# Mutating a helical minibinder against ThiS

A binder at this site on ThiS, a thiamine biosynthesis protein from Bifidobacteriaceae, faced a mixed chemical problem. Strands presented aliphatic side chains to be covered, while neighbouring loops carried acidic groups and polar backbone, both costly to bury without a partner.

Target sequence: MQIVVNGEIVEAQDGLTVAQLIAQRYGSDAGLGIAVAIGDDVLSRAQWESAVICDGNQIEILSAVQGG

Starting binder, 93 residues: SELGRVQHFMERQFRILFLFYPKIIKEAKAAGNLEYAAFWEGKRAEAERIYRLYQANRNDLAALKPLLEEGAKVFDQTMAQDAIQAEIDARNQ

Here is the predicted structure of the unmutated complex.
């Protein structure tokens, strides 16, 4: 399927979860200061493992950089 | 421009926070966790204070630099606490 991540078109496997997307991009021990939104729905960390990404979803990932 | 880049980044941060806080507060209240809801209401108020200062100074790069640091700190604390709570909840299941 095709999705949009931070404005960039990305090819993704069907059934990909938000937790899996974050692990792929930032590693499985990604920092605690990451927020994820699908459209206008900001997902709490508890939702990441169960949130299945759909074709054409527009996803925003934002992280705070400590010290900067 | 540097001003435009800082404005864009800060608007993205506050957009995320102001979508997140109402949702997590509503969920915490629905779960009967009033202490957790109050914690988030405090964080929302802190973010709102910084955002109002941002709005008042949005065209003044020198004034925005310390607000950028304050906003990033609130953003990091918000997402880190949400992640910690998710780990606690998972451990108790």
């Amino acid at each position: 399927m095709q999705i949009v991540v931070n404005g960039e078109i990305v090819e993704a496997q069907d059934g990909l979860t938000v937790a899996q997307l974050i692990a792929q991009r930032y590693g499985s021990d990604a920092g605690l200061g990451i927020a994820v939104a699908i459209g206008d729905d900001v997902l709490s960390r508890a939702q990441w493992e169960s949130a299945v990404i759909c074709d054409g979803n527009q996803i925003e990932i934002l992280s705070a950089v400590q010290g900067g | 421009s540097e001003l435009g880049r800082v404005q864009h980044f800060m608007e993205r941060q506050f957009r995320i926070l102001f979508l997140f806080y109402p949702k997590i507060i509503k969920e915490a209240k629905a779960a009967g966790n009033l202490e957790y809801a109050a914690f988030w209401e405090g964080k929302r108020a802190e973010a709102e204070r910084i955002y109002r200062l941002y709005q008042a100074n949005r065209n003044d790069l020198a004034a925005l630099k310390p607000l950028l640091e304050e906003g990033a700190k609130v953003f990091d604390q918000t997402m880190a606490q949400d992640a910690i709570q998710a780990e606690i909840d998972a451990r108790n299941q």

Every structure and every effect on binding described here was predicted by computation, not measured.

In the starting model, binder helix 1 lay across target Val42 and Leu62 and reached the acidic Asp40, Asp41 and Glu60. Helix 3 covered target Leu32 to Ala35, Ser44 to Ala46 and Leu62 to Ala64. Each round mutated the parent, meaning the best binder up to that point.

## Round 1: Phe9→Tyr

Phe9→Tyr ranked better and was carried forward. The ring, on helix 1, still rested against target Leu62, and its new hydroxyl hydrogen-bonded to the backbone of target Ser63 and Val65. The gain probably came from adding polar contacts without giving up hydrophobic ones.

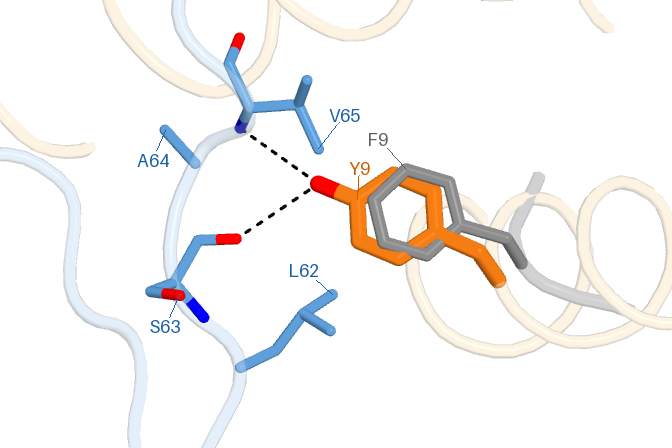
Phe9→Tyr with target Leu62, Ser63, Ala64 and Val65, showing the old side chain in gray, the new in orange and target residues in blue. Only one of the repeated predictions is pictured each time, with dashes for its possible hydrogen bonds; some don't hold up in repeat predictions, and the text doesn't count them.

## Round 2: Arg15→Tyr/Met79→Gly

Arg15→Tyr/Met79→Gly ranked far worse, and the binder could not be placed reliably. In the parent, Arg15 had formed a salt bridge with target Asp40 and a hydrogen bond to the Gly39 backbone, while binder Met79 had covered target Gly33, Ile34 and Ala35. Losing the charge, the packing or both could have been responsible.

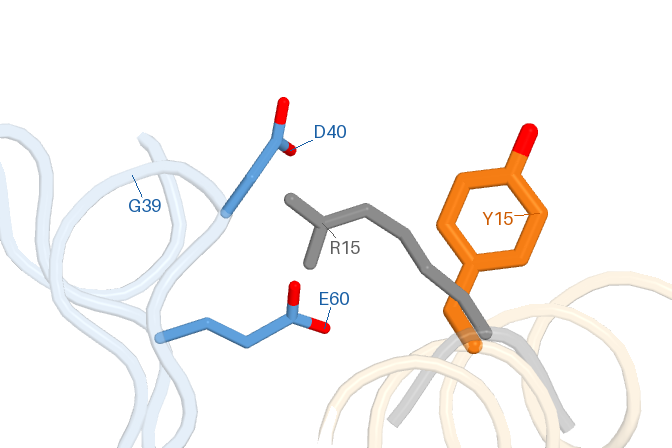
Arg15→Tyr, laid onto the parent's pose, with target Gly39, Asp40 and Glu60.

## Round 3: Phe75→Trp

With Phe75→Trp, the design was predicted to bind far worse. Phenylalanine on helix 3 had fitted against target Ala35, Leu62, Ser63 and Ala64. The larger indole may have been too bulky there, though no dependable pose emerged to confirm this.

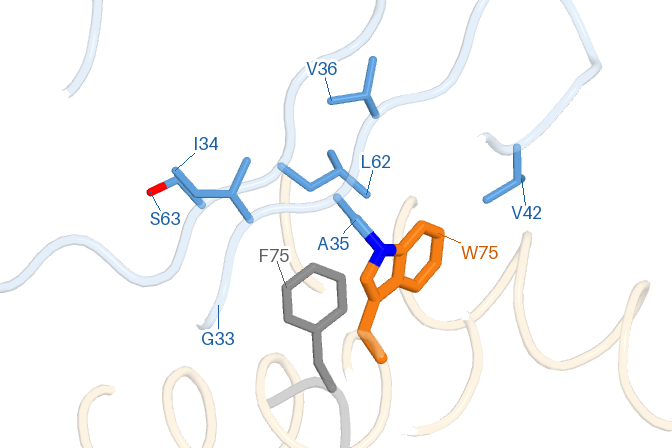
Phe75→Trp among target residues including Ala35, Val42, Leu62 and Ser63.

## Round 4: Glu41→Gln

Glu41→Gln left the ranking essentially unchanged and was not kept. Neither side chain at this helix 2 position made lasting contact with ThiS, which probably explained why removing the charge mattered little.

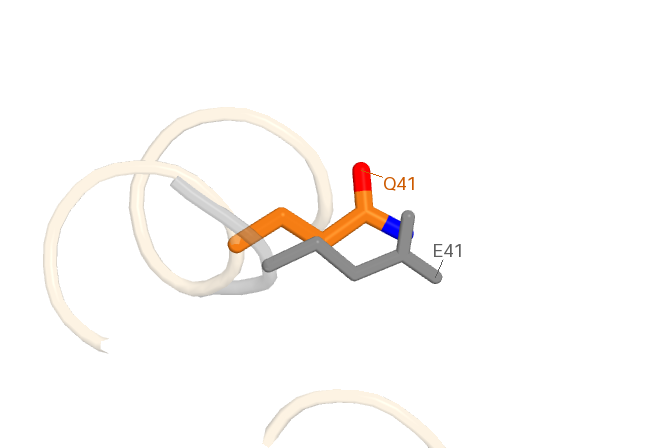
Glu41→Gln, with no target residue close enough to draw.

## Round 5: Asp82→Phe

The modelled interface deteriorated sharply with Asp82→Phe, leaving the binder's placement uncertain. The helix 3 aspartate had sat against target Ser44 and hydrogen-bonded to the backbone of Arg45. A phenyl ring cannot make that bond, and its bulk probably suited this polar spot poorly.

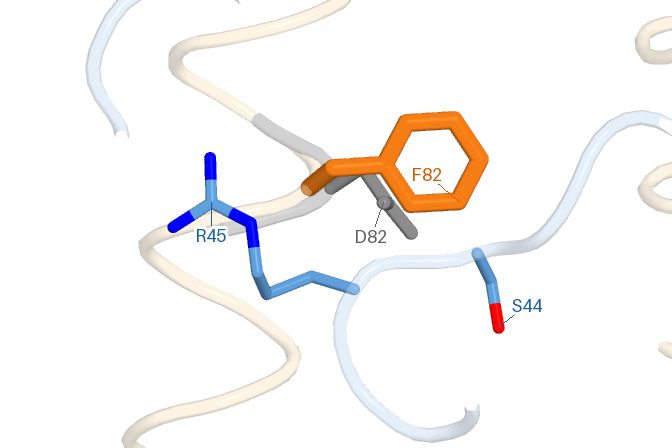
Asp82→Phe, superimposed on the parent's pose, beside target Ser44 and Arg45.

## Round 6: Leu19→Tyr

Leu19→Tyr ranked far worse and gave no trustworthy complex. Leucine on helix 1 had lain against target Asp40 and Val42, in a space that may not have accommodated a longer, rigid aromatic side chain.

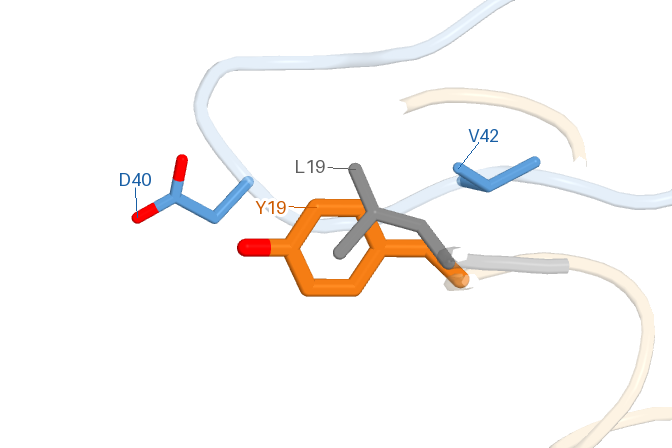
Leu19→Tyr with target Asp40 and Val42.

## Round 7: Tyr9→Asn/Glu11→Arg

The pair Tyr9→Asn/Glu11→Arg was predicted to bind far worse. Asparagine kept neither the packing against target Leu62 nor the bonds to the Ser63 and Val65 backbone, and binder Ile16 lost touch with target Ala35 and Val42. Position 11 had no stable target contact before or after, so losing the tyrosine seemed the likelier cause, although it was not tested alone.

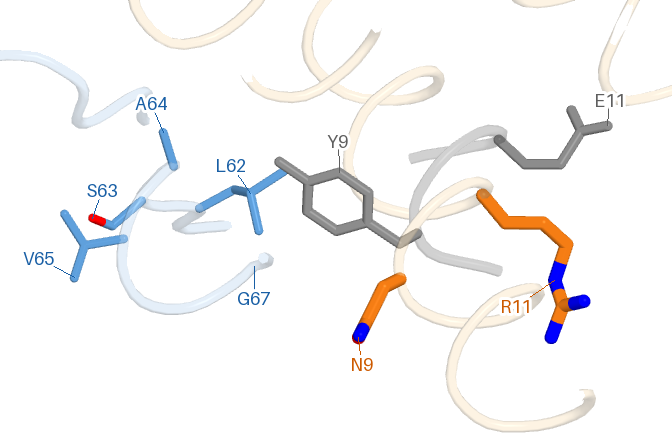
Tyr9→Asn/Glu11→Arg with target Leu62 to Val65 and Gly67.

## Round 8: Arg15→His

Arg15→His ranked far worse. Histidine only grazed target Asp40, and both the salt bridge and the bond to the Gly39 backbone disappeared. Because histidine is shorter and mostly neutral, this suggested that the acidic loop called for arginine's reach and charge.

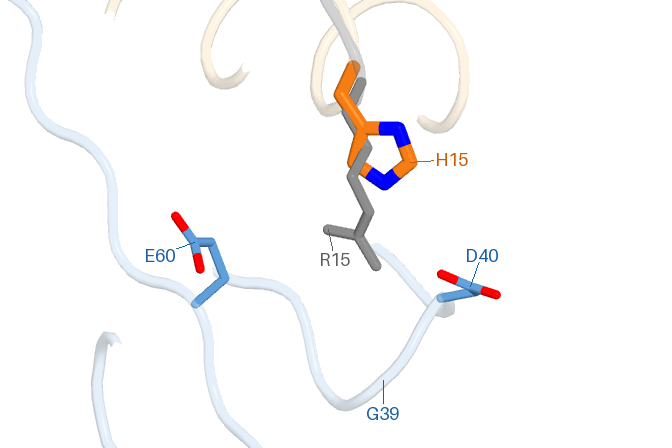
Arg15→His with target Gly39, Asp40 and Glu60.

## Round 9: Met79→Phe

With Met79→Phe the modelled interface improved greatly, and the variant became the parent. The ring kept methionine's contacts with target Gly33, Ile34 and Ala35 and also reached Val42. Elsewhere, binder Tyr9 picked up target Gln66, and binder Ala80 gained packing and a backbone-to-backbone hydrogen bond with target Leu32. A broad, rigid ring plausibly filled this hydrophobic patch more fully and helped seat helix 3.

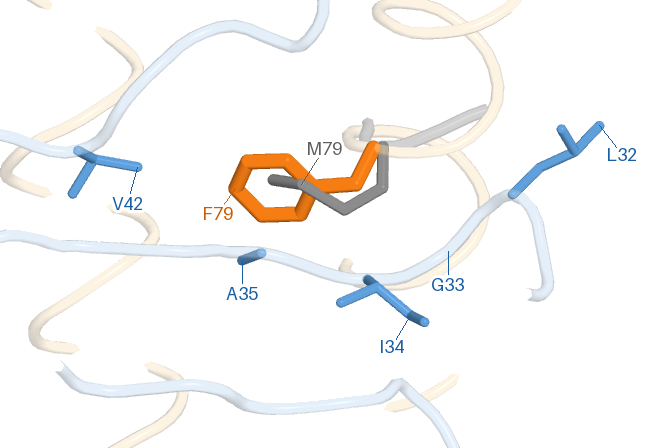
Met79→Phe with target Leu32 to Ala35 and Val42.

## Round 10: Phe75→Leu

Phe75→Leu ranked worse. Leucine still met target Leu62, Ser63 and Ala64 but no longer reached Ala35. Together with the tryptophan result, this pointed to a space about the size of phenylalanine.

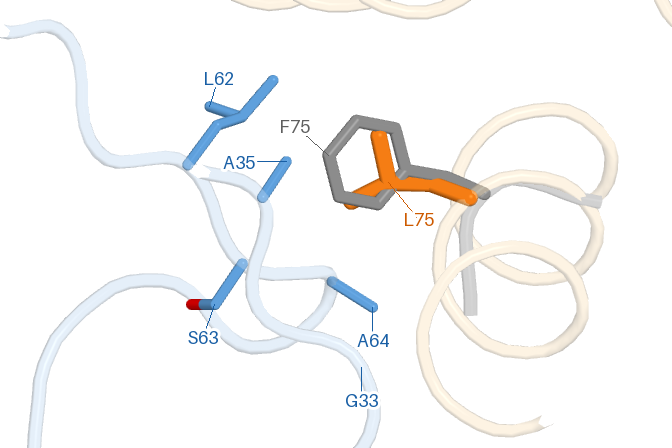
Phe75→Leu with target Gly33, Ala35 and Leu62 to Ala64.

## Round 11: Tyr36→Ser

Predicted binding stayed about level after Tyr36→Ser, and the parent was retained. Neither the large nor the small side chain engaged the target consistently from this helix 2 position.

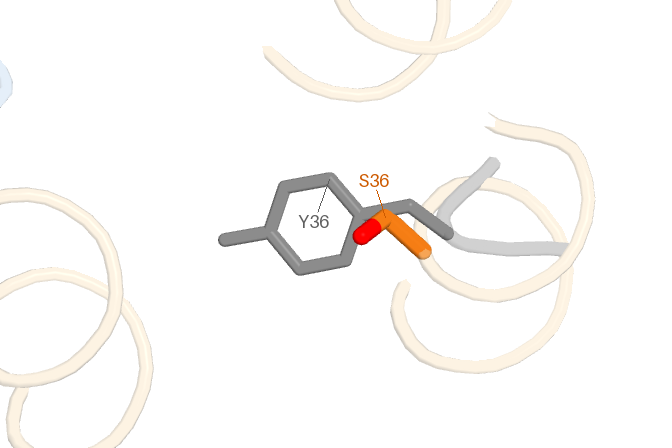
Tyr36→Ser, with no target residue within drawing range.

## Round 12: Lys23→Glu/Phe75→Met

Lys23→Glu/Phe75→Met ranked far worse, with no credible binding arrangement. Lys23 on helix 1 had formed a salt bridge with target Asp41 and hydrogen bonds to Gln47 and the Val42 backbone. Glutamate would be expected to repel that aspartate, while methionine removed the ring that had spanned target Ala35 and Leu62 to Ala64. The two effects could not be separated.

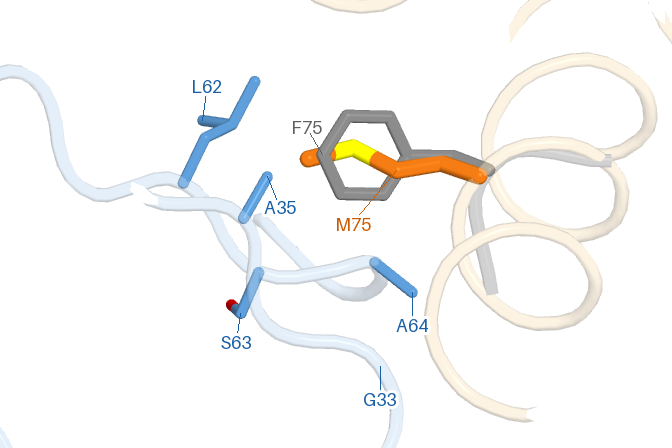
Phe75→Met, laid onto the parent's pose, with target Gly33, Ala35 and Leu62 to Ala64.

## Round 13: Tyr21→Phe

Tyr21→Phe ranked about the same and was not adopted. Although it lay on helix 1, the ring made no persistent contact with ThiS, with or without its hydroxyl.

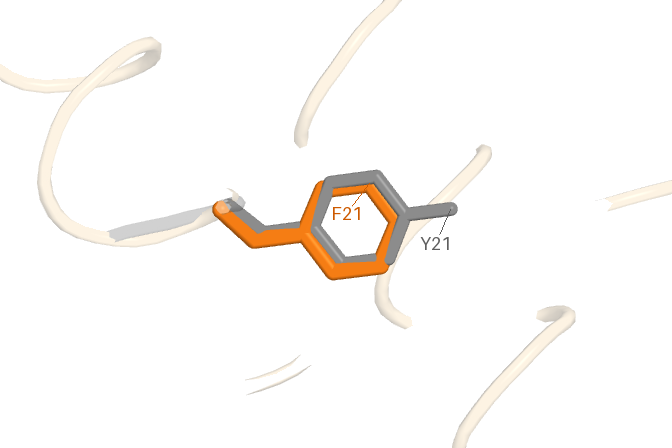
Tyr21→Phe, with no target residue near enough to show.

## Round 14: Phe79→Leu

After Phe79→Leu, the modelled interface deteriorated severely and no reliable pose remained. Phenylalanine had spanned target Gly33, Ile34, Ala35 and Val42. Since methionine had also supported a complex, hydrophobicity alone seemed insufficient, and the shorter, branched leucine probably lacked the necessary reach or shape.

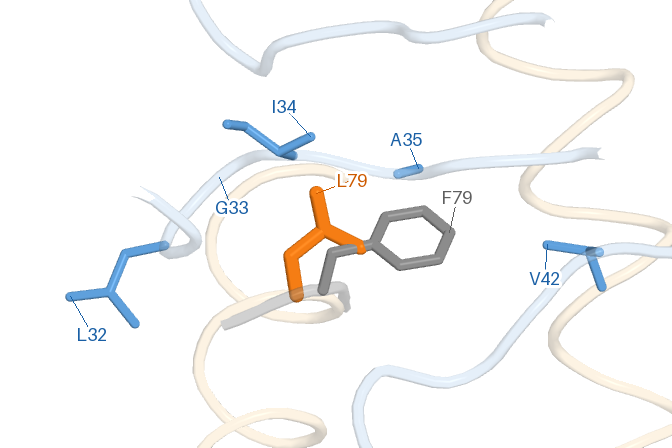
Phe79→Leu with target Leu32 to Ala35 and Val42.

## Round 15: Gln13→Met/Asp76→Leu

Gln13→Met/Asp76→Leu was predicted to bind better, and both mutations were kept. Position 13 on helix 1 still only brushed target Leu62, and position 76 on helix 3 still leaned on target Ala64, while binder Ala83 lost its contact with target Leu32. These contacts did not explain the gain. Nonpolar side chains may have been cheaper to bury beside aliphatic partners, but neither mutation could be credited alone.

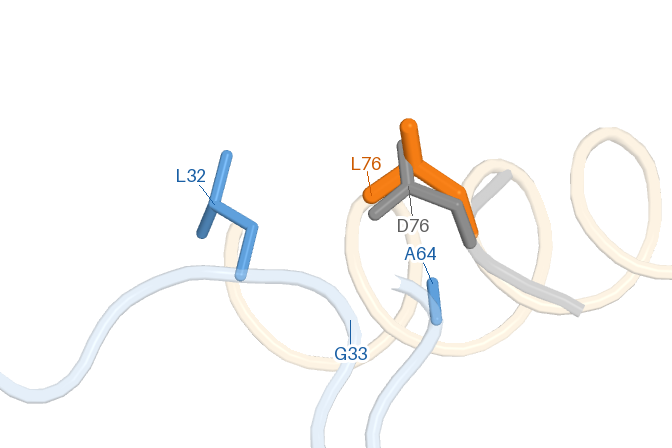
Asp76→Leu with target Leu32, Gly33 and Ala64.

## Round 16: Leu68→Phe/Asp82→Tyr

Leu68→Phe/Asp82→Tyr ranked far worse. Tyrosine stayed against target Ser44 but lacked the bond to the Arg45 backbone. Binder Ile16 gained contact with target Glu60, yet it and Leu19 both came away from target Val42, and binder Lys23 lost its bond to target Gln47. Position 68 had no regular target contact in either form. The result echoed Asp82→Phe, though an effect of Phe68 on the binder's fold remained possible.

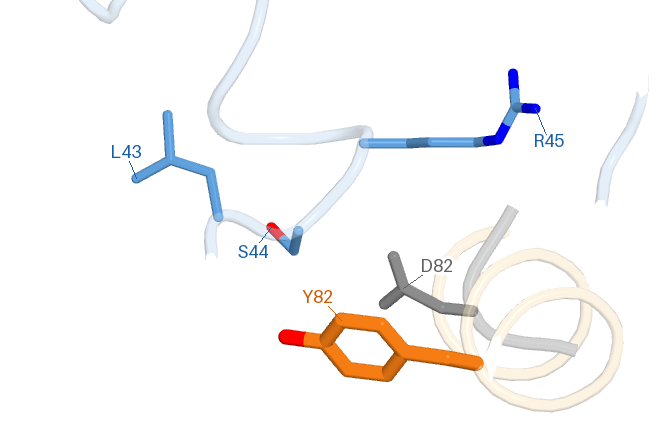
Asp82→Tyr with target Leu43, Ser44 and Arg45.

## Round 17: Ala80→Pro

The Ala80→Pro variant was predicted to bind far worse. Its contact with target Leu32 vanished, binder Phe79 lost target Gly33, and binder Asp82 lost both target Ser44 and the Arg45 backbone bond. Closer packing of binder Met13 against target Leu62 did not compensate. Proline lacks a backbone NH and tends to bend helices, so it probably displaced this stretch of helix 3.

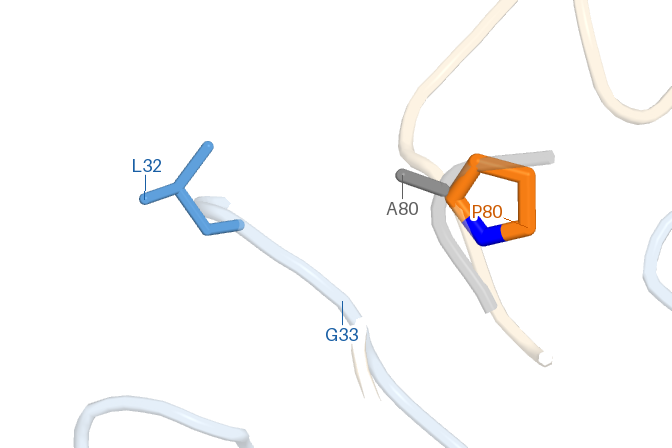
Ala80→Pro with target Leu32 and Gly33.

## Phe9→Tyr/Gln13→Met/Asp76→Leu/Met79→Phe

The best design overall came from round 15 and carried these four mutations. It ranked far better than the start, and its interface was predicted with confidence.

Final sequence: SELGRVQHYMERMFRILFLFYPKIIKEAKAAGNLEYAAFWEGKRAEAERIYRLYQANRNDLAALKPLLEEGAKVFLQTFAQDAIQAEIDARNQ

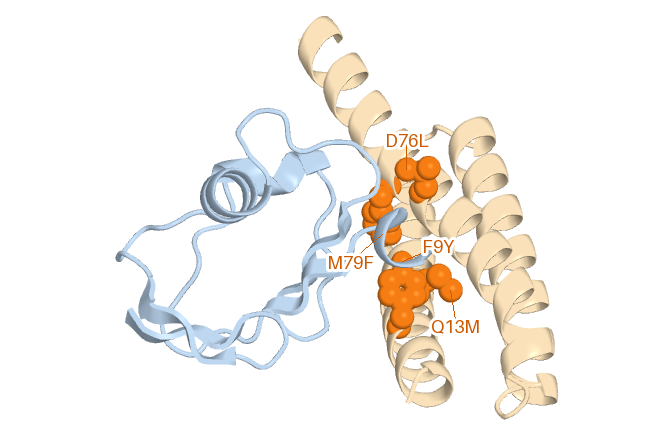
The final complex, with the target in pale blue, the binder in pale orange and side chains that differ from the start as orange spheres.

On binder helix 3, the predictions favored phenylalanine at both 75 and 79, together covering target Gly33 to Ala35, Val42 and Leu62 to Ala64. They also favored helix-compatible Ala80 beside target Leu32, and small, polar Asp82 at the target's Arg45 backbone. Binder Met13 and Leu76 were supported only as a pair.

On helix 1, they favored Tyr9 for combining packing with a hydrogen bond to target backbone, Arg15 for reaching target Asp40, and aliphatic Leu19 beside target Val42. Binder Arg12 and Lys23 paired with target Glu60 and Asp41, respectively, and binder Ile16 and Phe20 added hydrophobic cover, but none of these four was mutated alone.

The predictions disfavored histidine at binder position 15, tyrosine at 19, tryptophan or leucine at 75, leucine at 79, proline at 80 and aromatic rings at 82, while the mutations tried at 21, 36 and 41 made little difference. Overall, they favored closely sized hydrophobic side chains over the strands, positive charges facing the acidic rim, and hydrogen-bond partners for exposed target backbone.